Replacements in an antibody Fv directed at a Devosia monooxygenase

A loop glutamate, held by hydrogen bonds and flanked by antibody tyrosines, is the most distinctive residue of this site on antibiotic biosynthesis monooxygenase from Devosia sp. The binder is an Fv whose heavy and light chains are each numbered sequentially. All structures and binding effects described here are computed, and none is measured.

Target sequence: MSLEPVTIIARIAPKAGRTSQLREVLVAMVAPTNREAGCVVYNLHEHPGEDGPTYSFYEVWLSQAALDEHMKTAHVQGFIDRLEELVEGEIEIERIRLLNDN

Starting Fv sequence: VH: EVQLVESGGGLVQPGGSLRLSCAASGFNVRGYSMHWVRQAPGKGLEWVGWIRLKKGDTNYADSVKGRFTISADTSKNTAYLQMNSLRAEDTAVYYCARTVLLLSTGDGLSYIIAYWGQGTLVTVSS VL: DIQMTQSPSSLSASVGDRVTITCRASQDIGFALAWYQQKPGKAPKLLIYSADTLKSGVPSRFSGSGSGTDFTLTISSLQPEDFATYYCQQFINFPFTFGQGTKVEIK

Predicted starting complex, target first:
């Protein structure tokens, strides 16, 4: 398992007519995720758009193992169980690398 | 309710071509990754390939690369497997499948196969 | 390509038995492993993902464990409806290879 920090951007589009329900579920994940020991950053964003808002998470995890544990939590599993109800299409996920020198 | 229905299977001679269809209902194919998986009679499952329509990318198993092409027609909500230069070892039931779940991997998050069609039989024989 | 090796190839067991099936990856795949059940004439059905996470609606007698290269599917008390062939699949790198399968038969 990698011990290097993992940085990802996840983009989520609501199903038609489900925007408010999706927003509520996504907001509800923020506090419990930030209590996870391996969570460094977990920020939820709303993006305006022509077809209504979409959402993104900017996430930083201490390691791949920390992200793996996040995926197993009750709050994430609860969201996964509602993906077909609330989310249009697949969640778009990008792994990115910090380039800042210090 | 997510449903996938394969069609287009049948008997074809070696070297021949066949196009399989995967009609989807309950979701728009444009938003999802679609897989093809095959199973030779009495044998195990073999991953054939994958398409992600939103980004326009594909990937194929080496055994079919250059011979098979995965595509989709979003207006018909249907994915396709074009099979060319067929060989006897391509004889199998072909399943189309859709991803659904997030899976953590060594490079972040990924989707896994959860919804399967019923399969369509392709027999390559002289 | 990552090779997935299951054992045993087949087994016979009685209703109520504890059944254990193993899957070994040729490379470290972390937790990127799923287990499927397939009954004759039917498409596979997802049981477990991320090595140990039970899919919603799957009976709790099914469990998964392991990480890296060695993984186990356990049925704690075999039921008549559990006769099937079980497959593991890795999702870390293309091609997303399956194990060769384990057939579970009633004694």
């Amino acid at each position: 398992m990698s011990l290097e920090p993992v940085t990802i951007i996840a983009r989520i589009a609501p199903k038609a007519g489900r925007t408010s329900q999706l927003r509520e579920v996504l907001v509800a994940m923020v506090a419990p995720t930030n209590r996870e020991a391996g969570c460094v950053v977990y920020n939820l964003h709303e993006h305006p758009g022509e077809d209504g808002p979409t959402y993104s998470f900017y996430e930083v995890w201490l390691s791949q193992a920390a992200l793996d544990e996040h995926m197993k939590t009750a709050h994430v599993q609860g969201f996964i169980d509602r993906l077909e109800e609330l989310v249009e299409g697949e969640i778009e996920i990008e792994r990115i690398r910090l380039l800042n020198d210090n | 309710e997510v449903q996938l229905v394969e069609s287009g299977g049948g008997l074809v001679q070696p070297g021949g071509s066949l196009r399989l269809s995967c009609a989807a209902s309950g979701f728009n194919v444009r938003g999802y990754s679609m897989h093809w998986v095959r199973q030779a009679p009495g044998k195990g499952l073999e991953w054939v390939g994958w398409i992600r329509l939103k980004k326009g990318d594909t990937n194929y198993a080496d055994s079919v690369k250059g011979r098979f092409t995965i595509s989709a027609d979003t207006s018909k909500n249907t994915a396709y497997l074009q099979m060319n230069s067929l060989r006897a070892e391509d004889t199998a039931v072909y399943y189309c499948a859709r991803t659904v779940l997030l899976l953590s991997t060594g490079d972040g998050l990924s989707y896994i196969i959860a919804y399967w069609g019923q399969g369509t039989l392709v027999t390559v024989s002289s | 390509d990552i090779q997935m090796t299951q054992s045993p190839s087949s087994l016979s067991a009685s209703v109520g038995d504890r059944v254990t099936i193993t899957c070994r990856a040729s490379q470290d795949i972390g937790f990127a492993l799923a287990w499927y059940q397939q009954k004759p004439g039917k498409a596979p059905k997802l049981l477990i993902y991320s090595a140990d996470t039970l899919k919603s609606g799957v009976p709790s007698r099914f469990s998964g464990s392991g990480s890296g290269t060695d993984f186990t599917l356990t049925i704690s008390s075999l039921q008549p409806e559990d006769f099937a062939t079980y497959y593991c699949q890795q999702f870390i790198n293309f091609p997303f290879t399956f194990g060769q399968g384990t057939k579970v038969e009633i004694k």

The glutamate is target E90. In the starting model it forms hydrogen bonds with heavy G31, S33 and T99 and lies against heavy Y32 and Y111. Salt bridges join heavy R98 to target E84, heavy K54 to target E92, and light D52 to target K72, while the long CDR-H3 reaches target Q64, M71, I93 and R95. Each design is made from and compared with the parent sequence, meaning the best sequence up to that point.

Heavy R98I is predicted to make binding deteriorate sharply. The arginine, at the base of CDR-H3, pairs with E84 on a target helix, and with isoleucine the complex cannot be modelled with confidence. Loss of the charge pair is a plausible cause, although there is no reliable structure to confirm it. Arginine is retained.

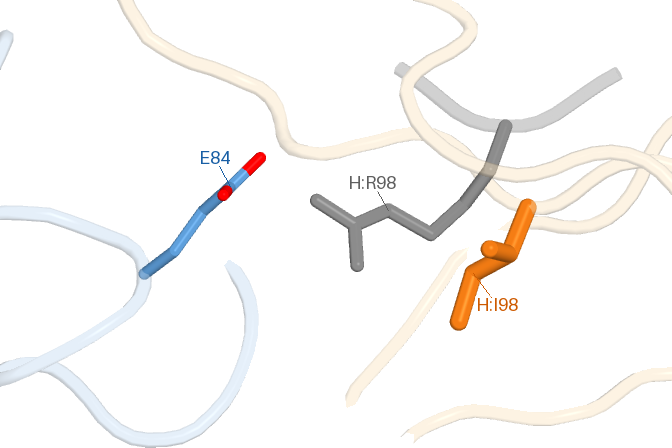
Heavy R98I beside target E84, with the old side chain in gray, the new one in orange and the target in blue. Throughout, dashed lines are the polar contacts of just the one model drawn; the text goes by what most predictions agree on, which may be fewer bonds.

For heavy N28S, the computed verdict is that the replacement is inconsequential. Asparagine and serine at this CDR-H1 position both only graze target E88, so there appears to be little to lose in this pose. The parent sequence is unchanged.

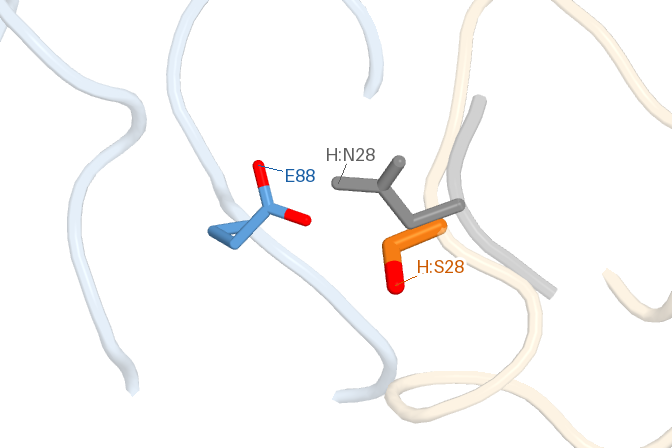
Heavy N28S beside target E88.

With heavy Y32T, binding is expected to be far weaker than that of the parent sequence. The tyrosine ring rests on target G89 and E90, whereas the threonine design yields no dependable pose. Glycine leaves the target backbone accessible to a broad side chain, and a short polar one probably covers it poorly. Tyrosine stays.

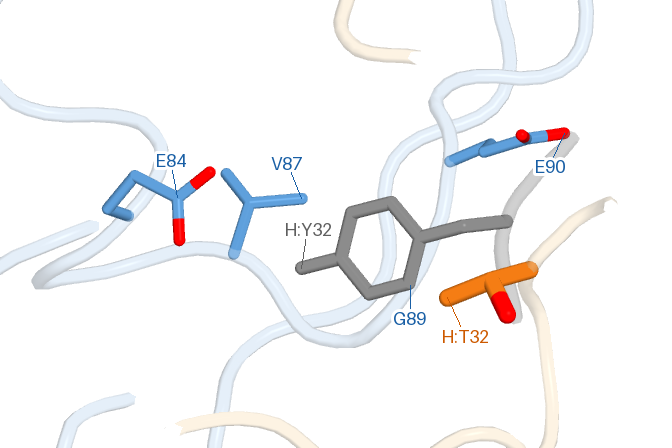
Heavy Y32T with target E84, V87, G89 and E90.

When heavy R52Y+L53P is applied, predicted binding strengthens. In CDR-H2, an arginine that only brushes target E90 gives way to a tyrosine that hydrogen bonds to target E92, while heavy position 53 makes no lasting contact as leucine or proline. The pose also shifts. Heavy N28 now rests against and hydrogen bonds to target E88, and heavy L101 meets target L83. In exchange, the heavy G106 backbone loses its bond to target R95, and packing lapses between heavy Y115 and target E84 and between light F31 and target D68. The new bonds may help, as may a loop stiffened by proline, but neither replacement can be credited separately. Both are carried forward.

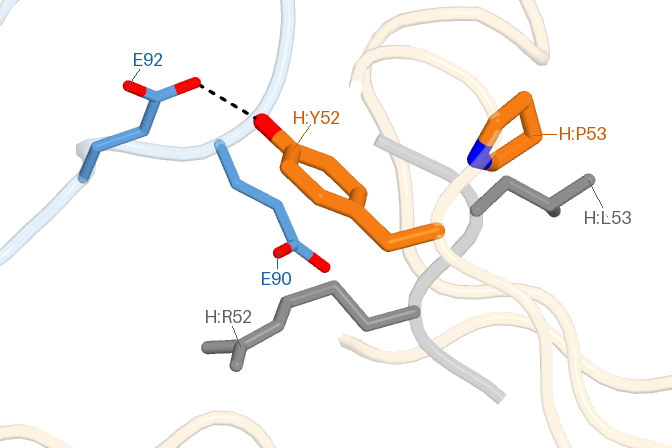
Heavy R52Y+L53P with target E90 and E92.

The modelled interaction of the heavy L101F design gains strength over the parent sequence. Leucine touches only target L83, whereas phenylalanine spreads across target M71, I80, L83, I91 and I93. The larger ring probably fills this hydrophobic patch more completely and shields more of it from water. Elsewhere, heavy S104 gains packing and a hydrogen bond with target D68, and heavy K54 loses its packing against target E92. This design becomes the parent sequence.

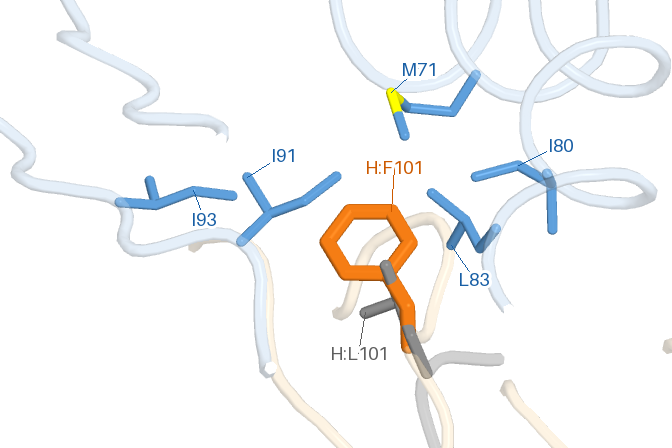
Heavy L101F with target M71, I80, L83, I91 and I93.

If tested, heavy Y32N+L103S is expected to come out behind the parent sequence. Asparagine scarcely reaches target G89 and E90, and serine gives up the contacts that heavy L103 makes with target M71 and I80. Heavy F101 also loses target I91, though heavy D107 gains a salt bridge to target R95. Each replacement trades packing surface for a small polar group, so either could be responsible, and neither is kept.

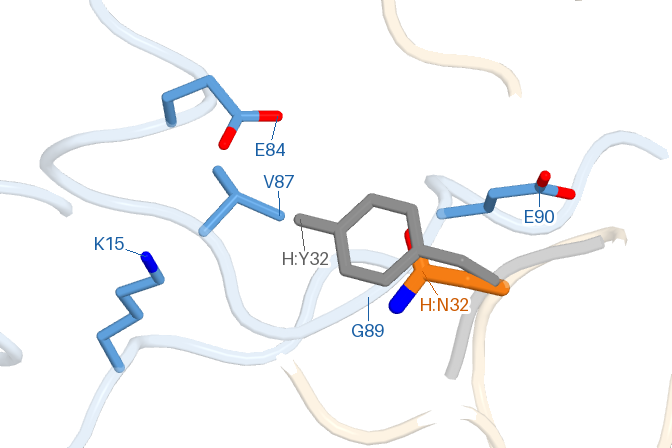
Heavy Y32N with target K15, E84, V87, G89 and E90.

The result for heavy G31A+Y32F is a decline in predicted binding. Alanine preserves the backbone hydrogen bond to target E90, and phenylalanine still lies on target G89 and E90. The only evident loss is the packing of heavy S104 against target D68, so the local contacts do not explain the result. The added methyl group and the missing hydroxyl are both candidates, and the pair is dropped.

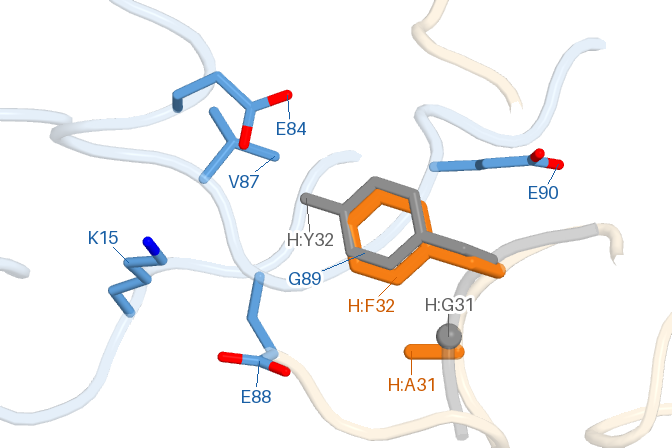
Heavy G31A+Y32F with target residues including E88, G89 and E90.

The computed verdict on heavy V100F is beneficial. Valine has no persistent target contact in the parent sequence, while phenylalanine reaches target I80, presumably extending the nonpolar cover provided by heavy F101. Neighbouring contacts rearrange as well. Heavy L102 settles against target E90, and heavy S104 exchanges its hydrogen bond to target D68 for bonds to target Q64 and R95. Heavy T99 loses its bond to target E90, and heavy F101 loses contact with target I91. The replacement joins the parent sequence.

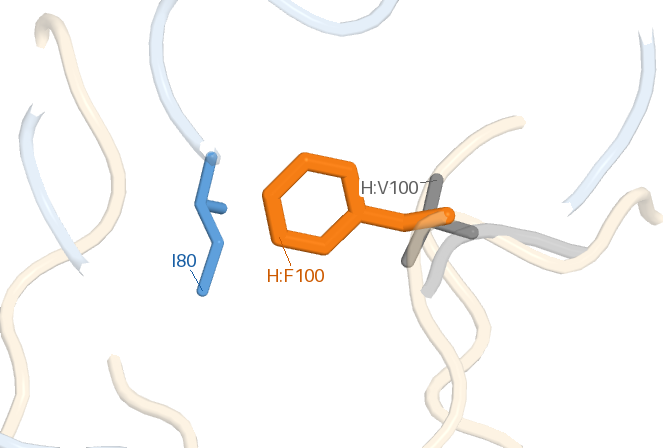
Heavy V100F beside target I80.

For heavy R98Q, expected binding is far weaker than that of the parent sequence. The salt bridge to target E84 disappears, and glutamine finds no stable partner. Heavy T99 and Y111 regain contact with target E90, but heavy L102 leaves it and heavy S104 loses its bonds to target Q64 and R95. Since neutral polar and hydrophobic replacements both fare very poorly here, the positive charge is probably what matters. Arginine is again retained.

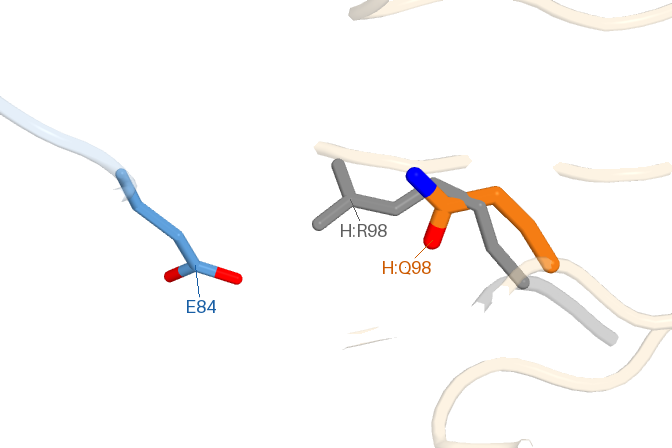
Heavy R98Q beside target E84.

When light Y49H is introduced, the hold on the target is predicted to weaken. This framework tyrosine hydrogen bonds to Q77 on a target helix, whereas histidine makes only marginal contact. Histidine can form hydrogen bonds too, but it is shorter and probably cannot span the gap. The parent sequence keeps tyrosine.

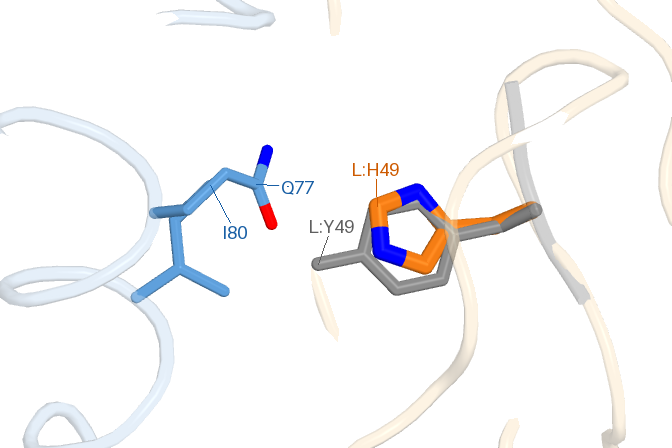
Light Y49H with target Q77 and I80.

The modelled interaction of the heavy F101W design keeps roughly the strength of the parent sequence. Tryptophan retains the contacts with target I80 and L83 and trades target M71 for F79 and I91, while heavy L102 picks up target I93. The patch seems to accept either aromatic ring, with no clear return on extra bulk. Phenylalanine remains.

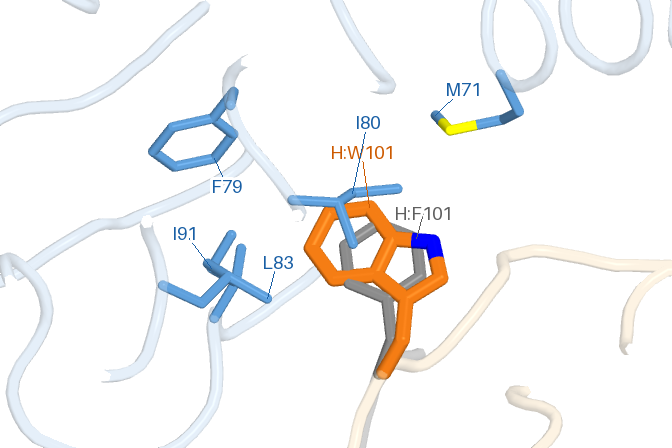
Heavy F101W with target M71, F79, I80, L83 and I91.

Light S56G is expected to come out about level with the parent sequence. This CDR-L2 serine only skims target D81, and glycine makes no sustained contact, consistent with a peripheral position. A backbone hydrogen bond appears between heavy T105 and target R95 without a clear overall benefit. The replacement is not carried forward.

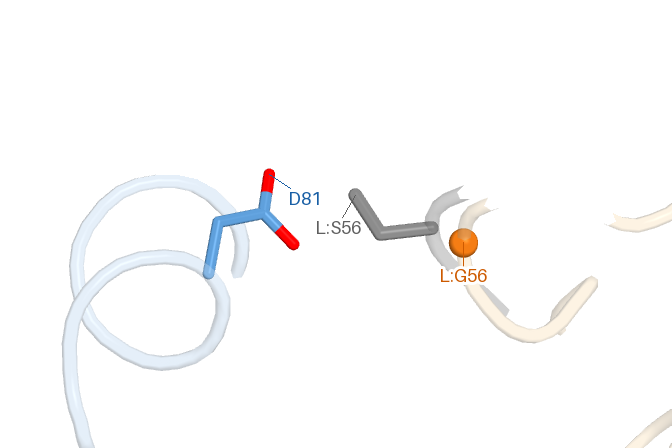
Light S56G beside target D81.

With heavy S33N, predicted binding deteriorates. Asparagine keeps the serine's backbone and side-chain hydrogen bonds to target E90 and adds packing against it. Heavy T99 also bonds to target E90, and heavy L102 meets target I93. Across the interface, however, target K72 loses its packing with light F31 and its backbone hydrogen bond with light S50. Accommodating a larger residue may come at the light chain's expense, although the local contacts show no defect. Serine stays.

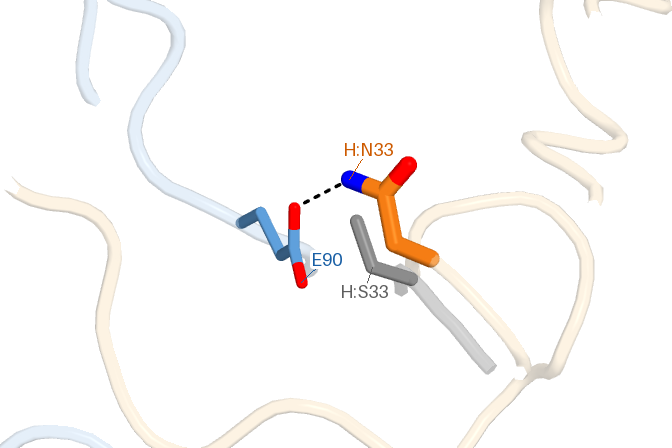
Heavy S33N beside target E90.

For heavy Y32N + light Y49Q, the computed verdict is detrimental. Asparagine gives up the packing on target G89 and E90, along with the hydrogen bond that heavy Y32 now makes to the target G89 backbone. Glutamine loses the bond to target Q77. CDR-H3 rearranges too, with heavy T99 and Y111 replacing heavy L102 at target E90 and heavy S104 releasing its bonds to target Q64 and R95. The cost cannot be divided between the replacements, and both tyrosines are kept.

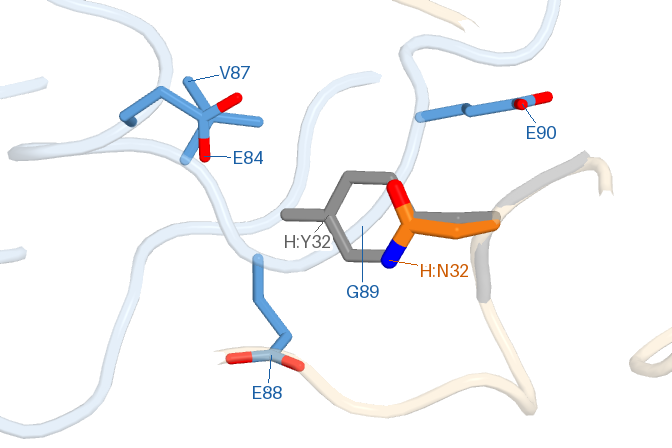
Heavy Y32N with target E84, V87, E88, G89 and E90.

Heavy F100Y is expected to bind more weakly than the parent sequence. Either ring sits against target I80, and the only contact lost is the backbone hydrogen bond between light S50 and target K72. A hydroxyl may be costly to bury beside a nonpolar side chain, but the contacts do not establish this. Phenylalanine is retained.

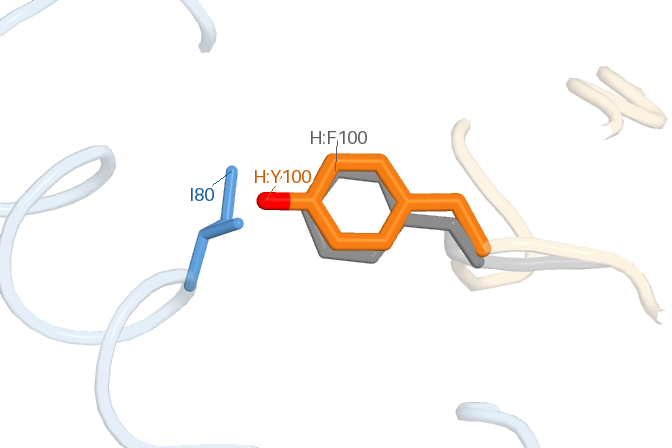
Heavy F100Y beside target I80.

When heavy L109D is applied, modelled binding weakens. Leucine lies against I93 on a target strand, whereas aspartate hardly reaches it, and heavy L102 also loses contact with target E90. A carboxylate is a poor partner for isoleucine and may also be repelled by the acidic residues of the site. Leucine stays.

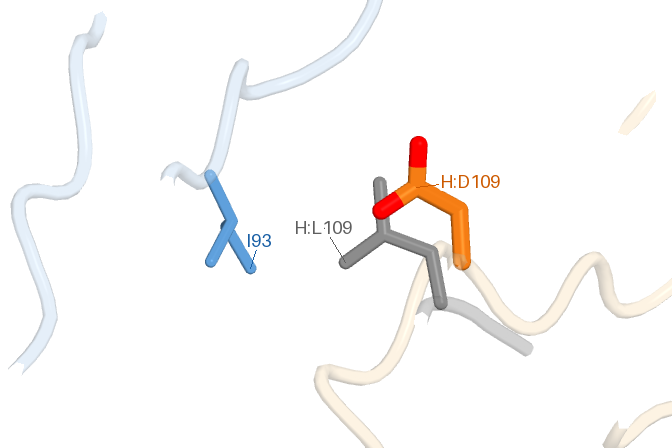
Heavy L109D beside target I93.

The predicted interaction of the heavy Y32I design loses strength against the parent sequence. Isoleucine still contacts target G89 and E90, but its side chain cannot hydrogen bond to the target G89 backbone. Together with the earlier replacements here, this suggests that the position benefits from both a broad ring and a hydroxyl. The parent sequence is unchanged.

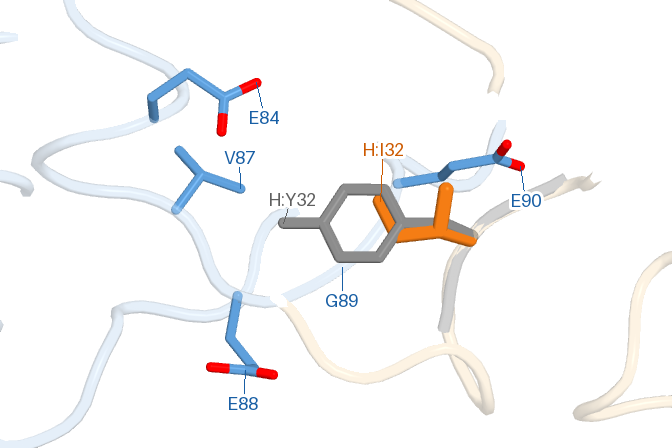
Heavy Y32I with target E84, V87, E88, G89 and E90.

If tested, heavy G31T is expected to be about level with the parent sequence. The hydrogen bond to target E90 runs from backbone to backbone and survives the added side chain. This tolerance hints that the earlier cost of heavy G31A+Y32F lies with the phenylalanine, although that replacement is never examined alone. Glycine is kept.

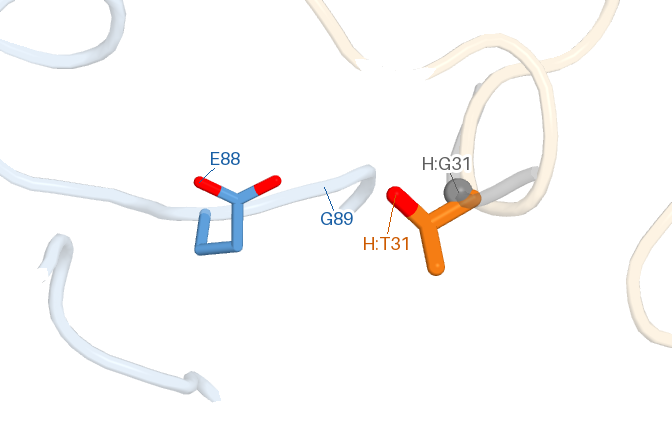
Heavy G31T with target E88 and G89.

The best design overall carries heavy R52Y+L53P+V100F+L101F and an unchanged light chain. It is predicted to bind far better than the starting Fv, and its interface is modelled with confidence.

Final Fv sequence: VH: EVQLVESGGGLVQPGGSLRLSCAASGFNVRGYSMHWVRQAPGKGLEWVGWIYPKKGDTNYADSVKGRFTISADTSKNTAYLQMNSLRAEDTAVYYCARTFFLLSTGDGLSYIIAYWGQGTLVTVSS VL: DIQMTQSPSSLSASVGDRVTITCRASQDIGFALAWYQQKPGKAPKLLIYSADTLKSGVPSRFSGSGSGTDFTLTISSLQPEDFATYYCQQFINFPFTFGQGTKVEIK

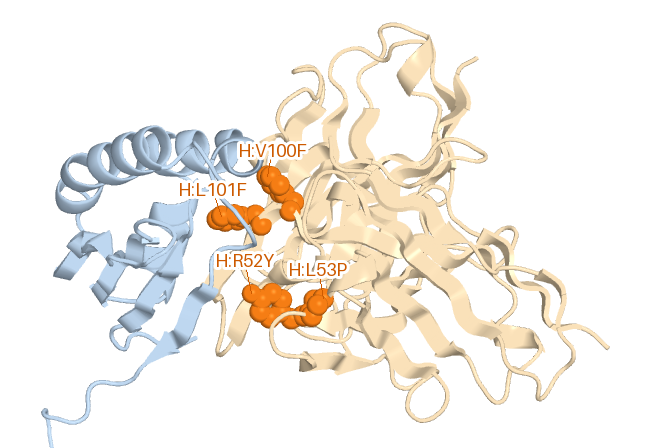
The final complex, with the target in pale blue, the binder in pale orange and the side chains of heavy R52Y+L53P+V100F+L101F as orange spheres.

The predictions favor a binder that covers the hydrophobic patch at target M71, I80 and L83 while satisfying the acidic residues around it. The patch is best served by phenylalanine at heavy 100 and phenylalanine or tryptophan at heavy 101, with heavy L103 on target M71 and heavy L109 on target I93. Target E84 calls for arginine at heavy 98, and the target loop at G89 and E90 for tyrosine at heavy 32 beside a small serine at heavy 33. Heavy Y52 and P53 are favored as a pair, with the tyrosine joining heavy K54 at target E92, and light Y49 supplies the reach to target Q77. Heavy 31 and light 56 tolerate some variation. The predictions argue against neutralizing heavy 98, replacing the tyrosine at heavy 32 or light 49, enlarging heavy 33 to asparagine, adding a hydroxyl to the ring at heavy 100, or placing an acid at heavy 109.